Student: What is the starting design, and how does it sit?

Tutor: It is a 64-residue minibinder against an EF-hand domain-containing protein from Eurotatoria. All complexes here are models, and all binding outcomes are predictions drawn from them.

Student: The target reads: MADLPSDKVDEAKQVFEVFDKKYEGKVDAFYIGDMLRSLGLYATQAECEKRGQTKKIGEKSIKVEEFLPIYSEFYKMPPKNFGTYEDFMEGLKLFDKESNGLMSLAELTQVLVAMAEKLDPQAVEEILRSTNTKDDAEGMFNYDVFVRALLQGPFPNEST

The starting binder reads: MTPREFYERLRRMTIRELFELAEELRGDKEALLDIRAVIAGHASEQPSPEAAWLYLRHFDWRFN

Predicted complex (target, then binder):
């Protein structure tokens, strides 16, 4: 509980309750990373596993008193560049064969599926629709525009 | 509706439906946190945190 504002503690307890699917006062440790992401902390799977996240459902459960110190640890970390502009651009430029700022829309879909290991196609369509991402006659699109729109949300800057 | 009933309803909704509900409940911080948590769990039952990151970042931008 060290160094958590009381409103953050309350939010953590609320999120814990959502994940307490059997109403037993405990949550499967598999979900530690999901609870952190629900609270705005985008911890990697590796960092979560170091702190008790399990690889499979059914191996171990934790109580909220065990989760709060984990949340506090991540909350105190310096801001990380989880899914920042630079991280997305670095990942996508590998698909820009001509180094001209364009990539195939079909490849973007594959990257999103591969990065997520099984992103729901409906979710991919919603992301593309929300960012107003459309390919040209050759099936290509500007991925810098896509990343900037993704980080700004569904109401892209009209000046661009 | 009880909190348990609300959570159970949310868990059965698709991500699209959850975004639509979040729009209806815009400004209700407690409801939005519940919806956000369900989206995180739903997307991450696919064993990839990156999918959850994309959905949650989009949700955060749109509703926070």

Which parts meet?

Tutor: The binder's helix 1 lies by target E17, V18, K21 and Y23. Helix 3 crosses target Q14, V15 and S38, while helix 4 reaches target R37, Y42 and a hydrophobic region including I127 and L150. This design is our first incumbent, the one to beat.

Student: Edits are always to the binder. What does L33->F + S44->T + L56->F do?

Tutor: It underperforms badly in silico. L33 originally rests against target E11, Q14 and V15, S44 hydrogen-bonds to target D34, and L56 meets target R37 and Y42. Added bulk may crowd these sites, but the new pose is too uncertain to tell.

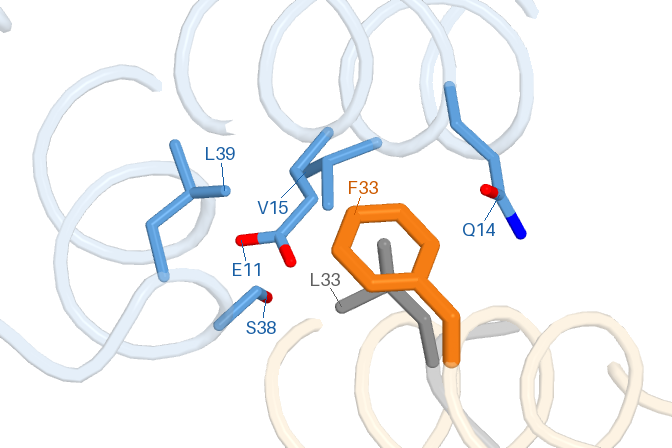
L33->F near target E11, Q14 and V15, overlaid on the earlier pose, with the old side chain gray, the new orange and target residues blue. The close-ups each come from a single predicted structure, whose polar contacts are dashed; some don't hold up in repeat predictions, and the text doesn't count them.

Student: And R11->K + E45->Q + L56->Y?

Tutor: Far inferior by the score, with no reliable placement. Lysine lacks the guanidinium of R11, which hydrogen-bonds to target Y23 and the V18 backbone. Glutamine cannot keep E45's salt bridge to target K21. Either could matter, as could the ring at 56.

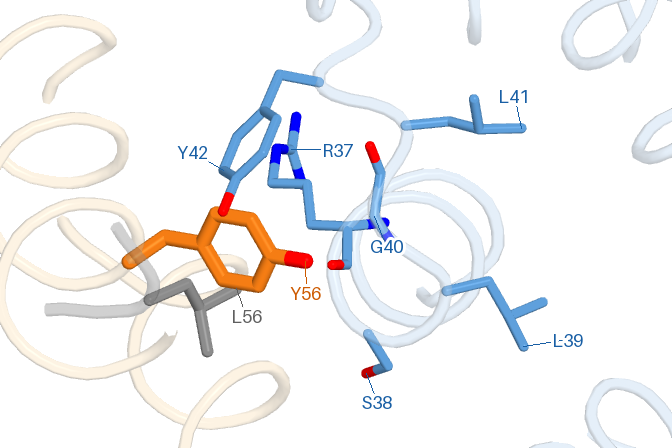
L56->Y beside target R37 and Y42, overlaid on the earlier pose.

Student: What about V38->Y + A40->R + W61->Q?

Tutor: This design underperforms heavily in silico, and its pose is doubtful. V38 and A40 only graze the target, so large replacements may not fit. Glutamine also removes the ring that W61 lays against target G153 and P154.

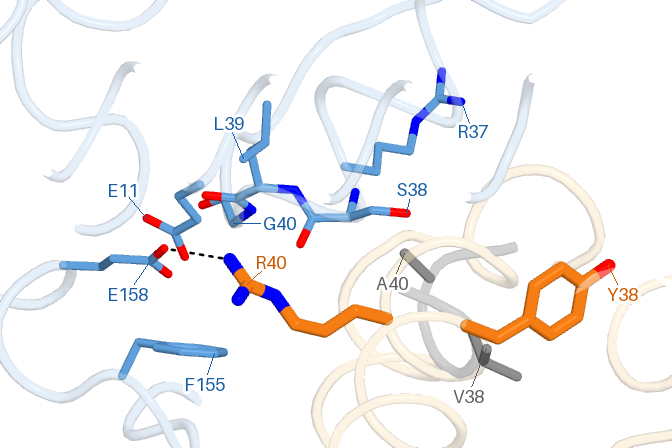
A40->R and V38->Y with target E11, R37, S38 and F155.

Student: How does S44->R + E50->A + Y55->W fare?

Tutor: It is inferior by the score. E50 has no steady partner to lose, but the edits replace the serine bonded to target D34 and enlarge the ring against target L119. Without a trustworthy pose, the cause stays open.

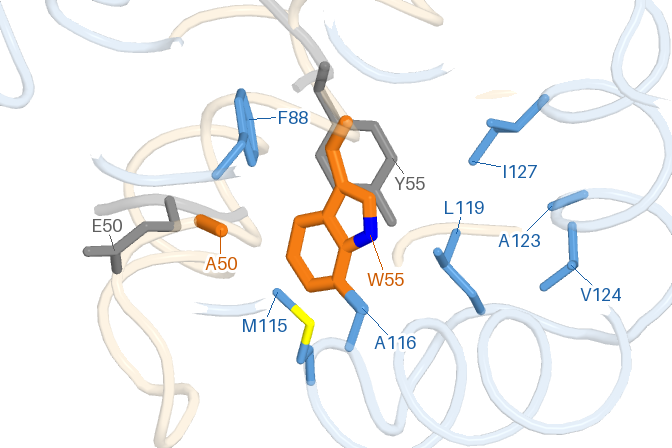
Y55->W and E50->A near target F88, L119 and I127.

Student: And A37->Y + S44->H + L56->F?

Tutor: It underperforms by a wide margin in silico. A37 nestles against target V15 and V18, where tyrosine may lack room. However, S44 and L56 also grow, and the model cannot settle the complex.

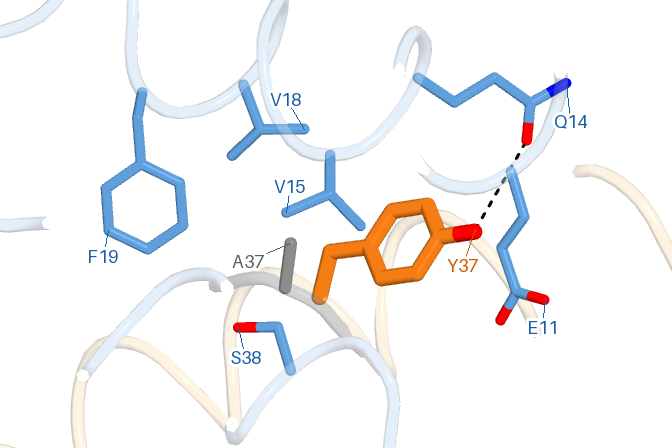
A37->Y among target V15, V18 and F19.

Student: What of R11->D + A37->R + L56->Y?

Tutor: By the score it is much inferior, with an unreliable pose. Aspartate is probably too short for R11's hydrogen bonds, and arginine brings bulk and charge to A37's greasy site. Neither is separated from the edit at 56.

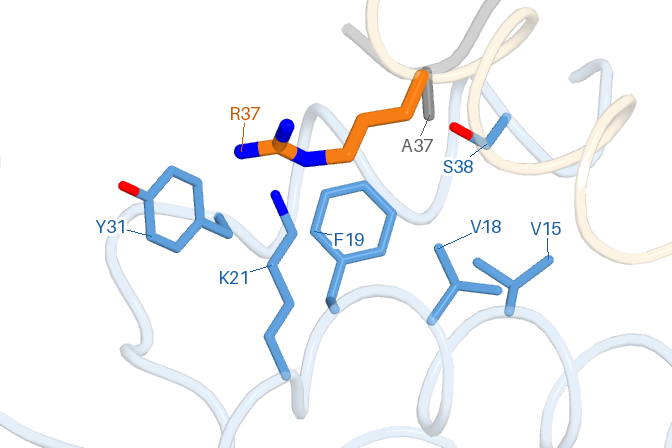
A37->R near target V15, V18 and F19.

Student: Then L33->A + L56->R + D60->N?

Tutor: In silico it underperforms severely. Alanine trims L33's packing surface, arginine puts a positive charge near target R37, and asparagine neutralizes D60, a hydrogen-bond partner of target Y42. These are only suspects, since no dependable pose emerges.

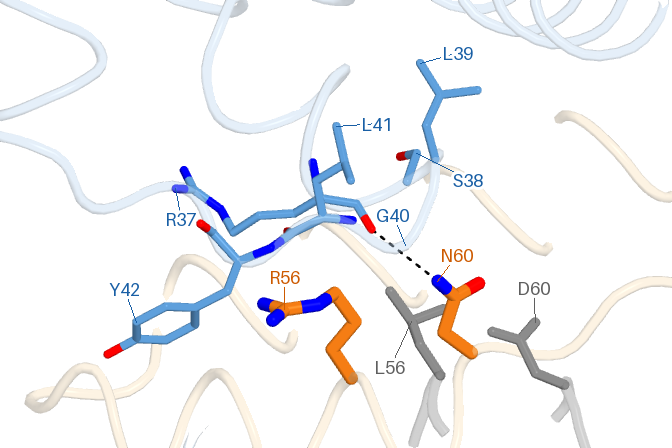
L56->R and D60->N beside target R37 and Y42.

Student: How about Y7->D + R36->F + L54->V?

Tutor: Greatly inferior by the score, and uncertainly placed. Y7 hydrogen-bonds to target E17, which could repel aspartate. Phenylalanine cannot reproduce R36's bonds to target Y42 and the R37 and S38 backbone. Valine shortens L54's reach toward target F88, I127 and L150.

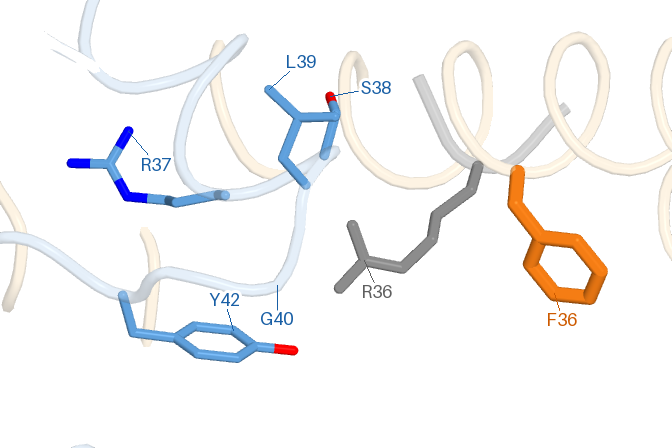
R36->F by target R37, S38 and Y42, overlaid on the earlier pose.

Student: What does R11->Q do alone?

Tutor: It underperforms in silico, leaving the pose in doubt. This isolates R11, whose length and hydrogen-bond donors seem to suit the stretch from target V18 to Y23. That would also fit the designs with lysine and aspartate.

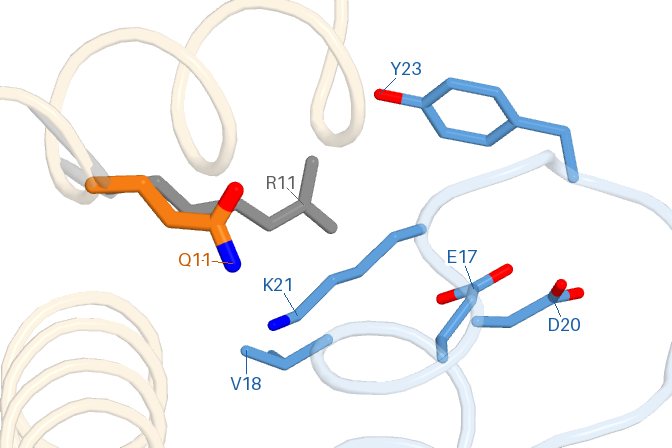
R11->Q near target V18, K21 and Y23, overlaid on the earlier pose.

Student: And R36->E + P49->E + R57->E?

Tutor: The score rates it far inferior, and no convincing pose forms. Glutamate cannot donate R36's hydrogen bonds and may be repelled by backbone carbonyls. P49 and R57 make only glancing contacts, though their replacements add more negative charge.

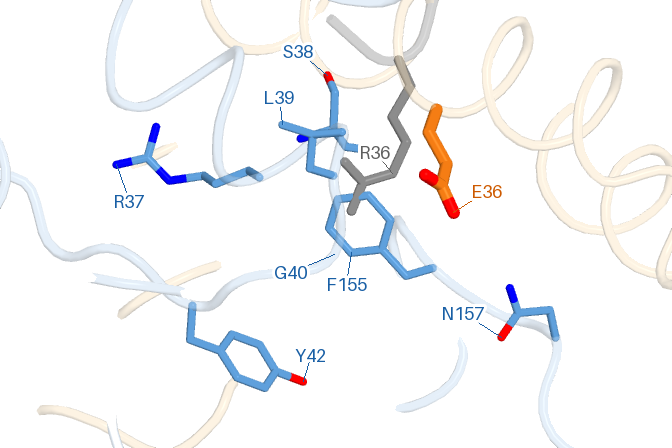
R36->E beside target R37, S38 and Y42.

Student: What happens with P47->F?

Tutor: It strongly outperforms in silico and becomes the incumbent. P47 has no steady contact, and F47 merely brushes target E117 and K118. Elsewhere, E45 gains a hydrogen bond to target Y31 and P49 meets target Q45, while A37 leaves target V15 and L56 leaves target Y42. Removing proline may free the end of helix 3, but the contacts hardly explain so large a gain.

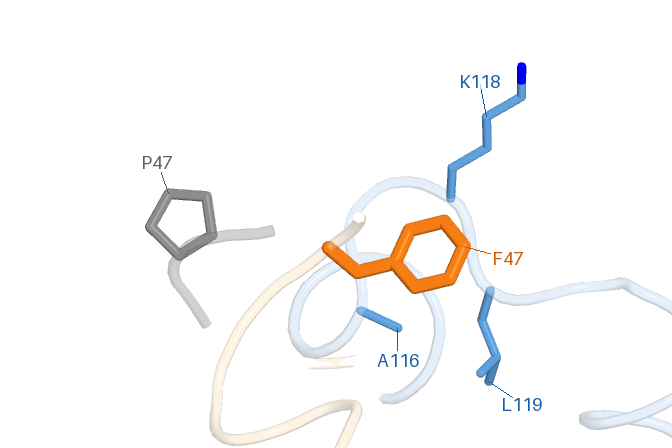
P47->F near target A116, K118 and L119, with the old binder overlaid on the new pose.

Student: Building on F47, what about R4->W?

Tutor: It is far inferior by the score. Both side chains lie against target Y23, but the binder shifts, with L54 gaining target L150 and L56 losing target R37. The local contacts leave the drop unexplained.

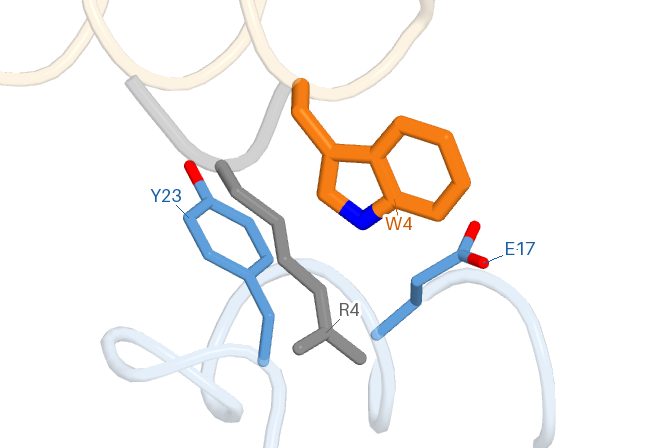
R4->W with target E17 and Y23.

Student: And E30->L?

Tutor: It roughly ties in silico, so the incumbent stays. Both residues hydrogen-bond to target Q14 through the backbone, which probably makes the side chain less important.

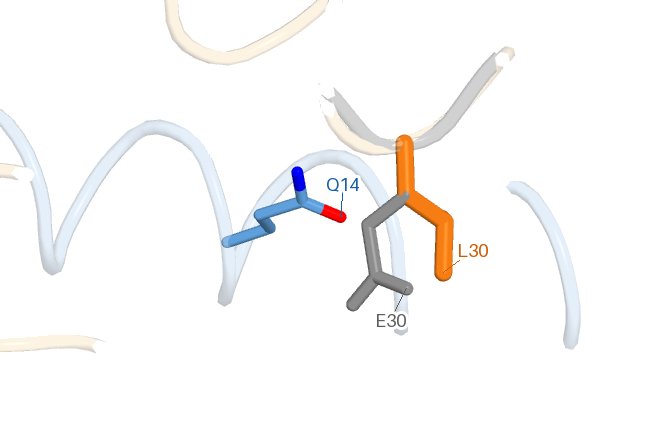
E30->L beside target Q14, with the old binder overlaid on the new pose.

Student: How does Y7->A + R57->Y + H58->N compare?

Tutor: It is about level by the score and is not kept. Alanine gives up Y7's contacts with target E17 and V18. Positions 57 and 58, previously marginal, engage: Y57 settles against target I127, L150 and P154 and hydrogen-bonds to S130, while N58 bonds to target E126. Gains and losses may cancel.

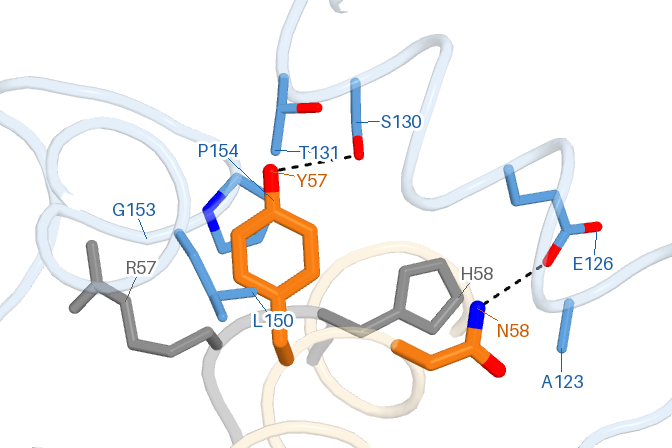
R57->Y and H58->N near target E126, S130, L150 and P154.

Student: What about Y7->R + L54->W + R57->Q?

Tutor: It outperforms the incumbent in silico and replaces it. R7 turns the hydrogen bond with target E17 into a salt bridge. As the binder shifts, position 54 moves from target L112 and M115 to F82, I127, S130, L150, G153 and P154, a surface that plausibly suits a broad ring, and bonds to the L150 backbone. Q57 meets target F82, and R16 and F19 reach target F155, although E45 loses target K21 and Y31. No single edit can take the credit.

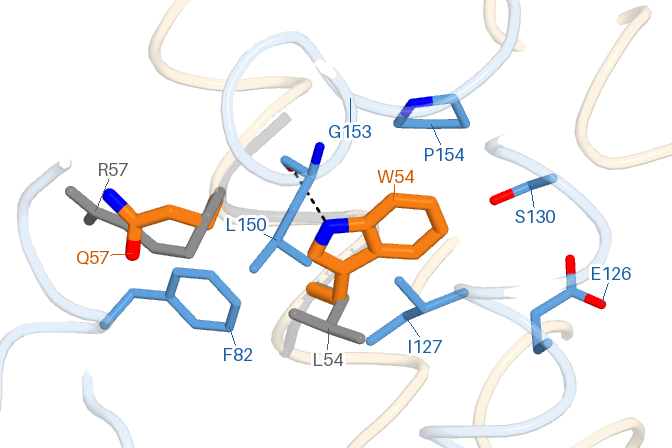
L54->W and R57->Q among target F82, I127, L150 and P154, with the old binder overlaid on the new pose.

Student: And W53->D + L56->A + Q57->R?

Tutor: Superior by the score, so it takes over. W53 lies against target R37, Y42 and F82, whereas D53 forms a salt bridge with R37 and still touches Y42. A56 keeps target R37 and adds a backbone hydrogen bond to Y42, while the restored R57 contacts Y42 and F82. The pose moves again, and W54 loses target F82, G153 and its L150 bond. Charge pairing and reduced bulk may both help.

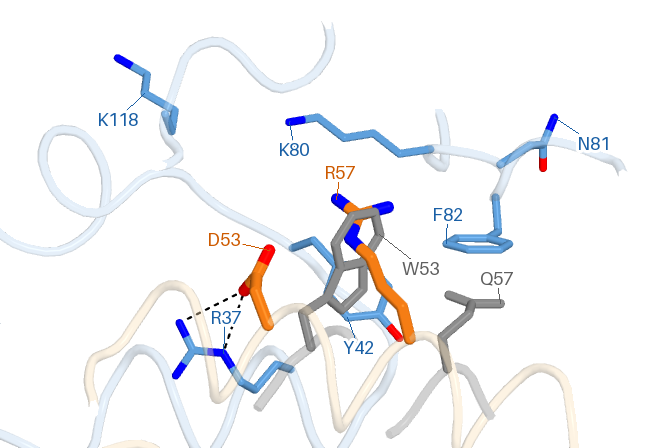
W53->D and Q57->R near target R37, Y42 and F82.

Student: Which design is best overall?

Tutor: That last one, far superior to the start by the score, with a confidently predicted interface. It carries Y7->R + P47->F + W53->D + L54->W + L56->A.

Its sequence is: MTPREFRERLRRMTIRELFELAEELRGDKEALLDIRAVIAGHASEQFSPEAADWYARHFDWRFN

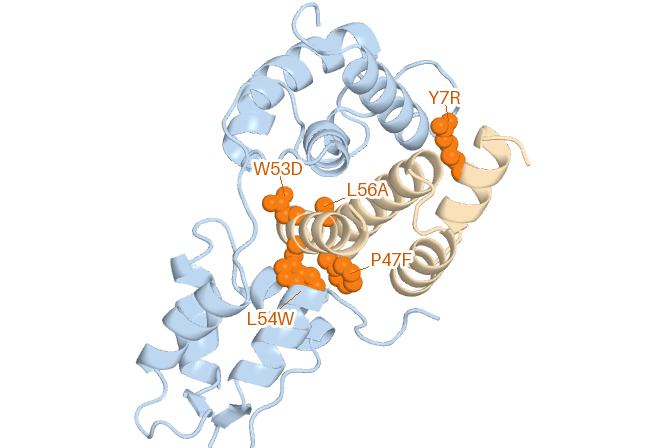
The final complex, with the target pale blue, the binder pale orange and side chains differing from the start as orange spheres.

Student: So what does this target want?

Tutor: The predictions favor complementary charges: binder R7 against target E17, D53 against R37, and E45 against K21. They favor arginine at 11 for target V18 and Y23, and probably at 36 for the backbone around target S38. The favored packing has L33 by target V15, a small A37 by V18, and W54 by I127 and P154, with S44 bonding to target D34. Phenylalanine is favored over proline at 47, while the side chain at 30 seems tolerant.

They argue against tryptophan at 4 and against replacing R11. Bulky residues at 37, 44 and 56 also look best avoided, though that evidence comes only from combined edits.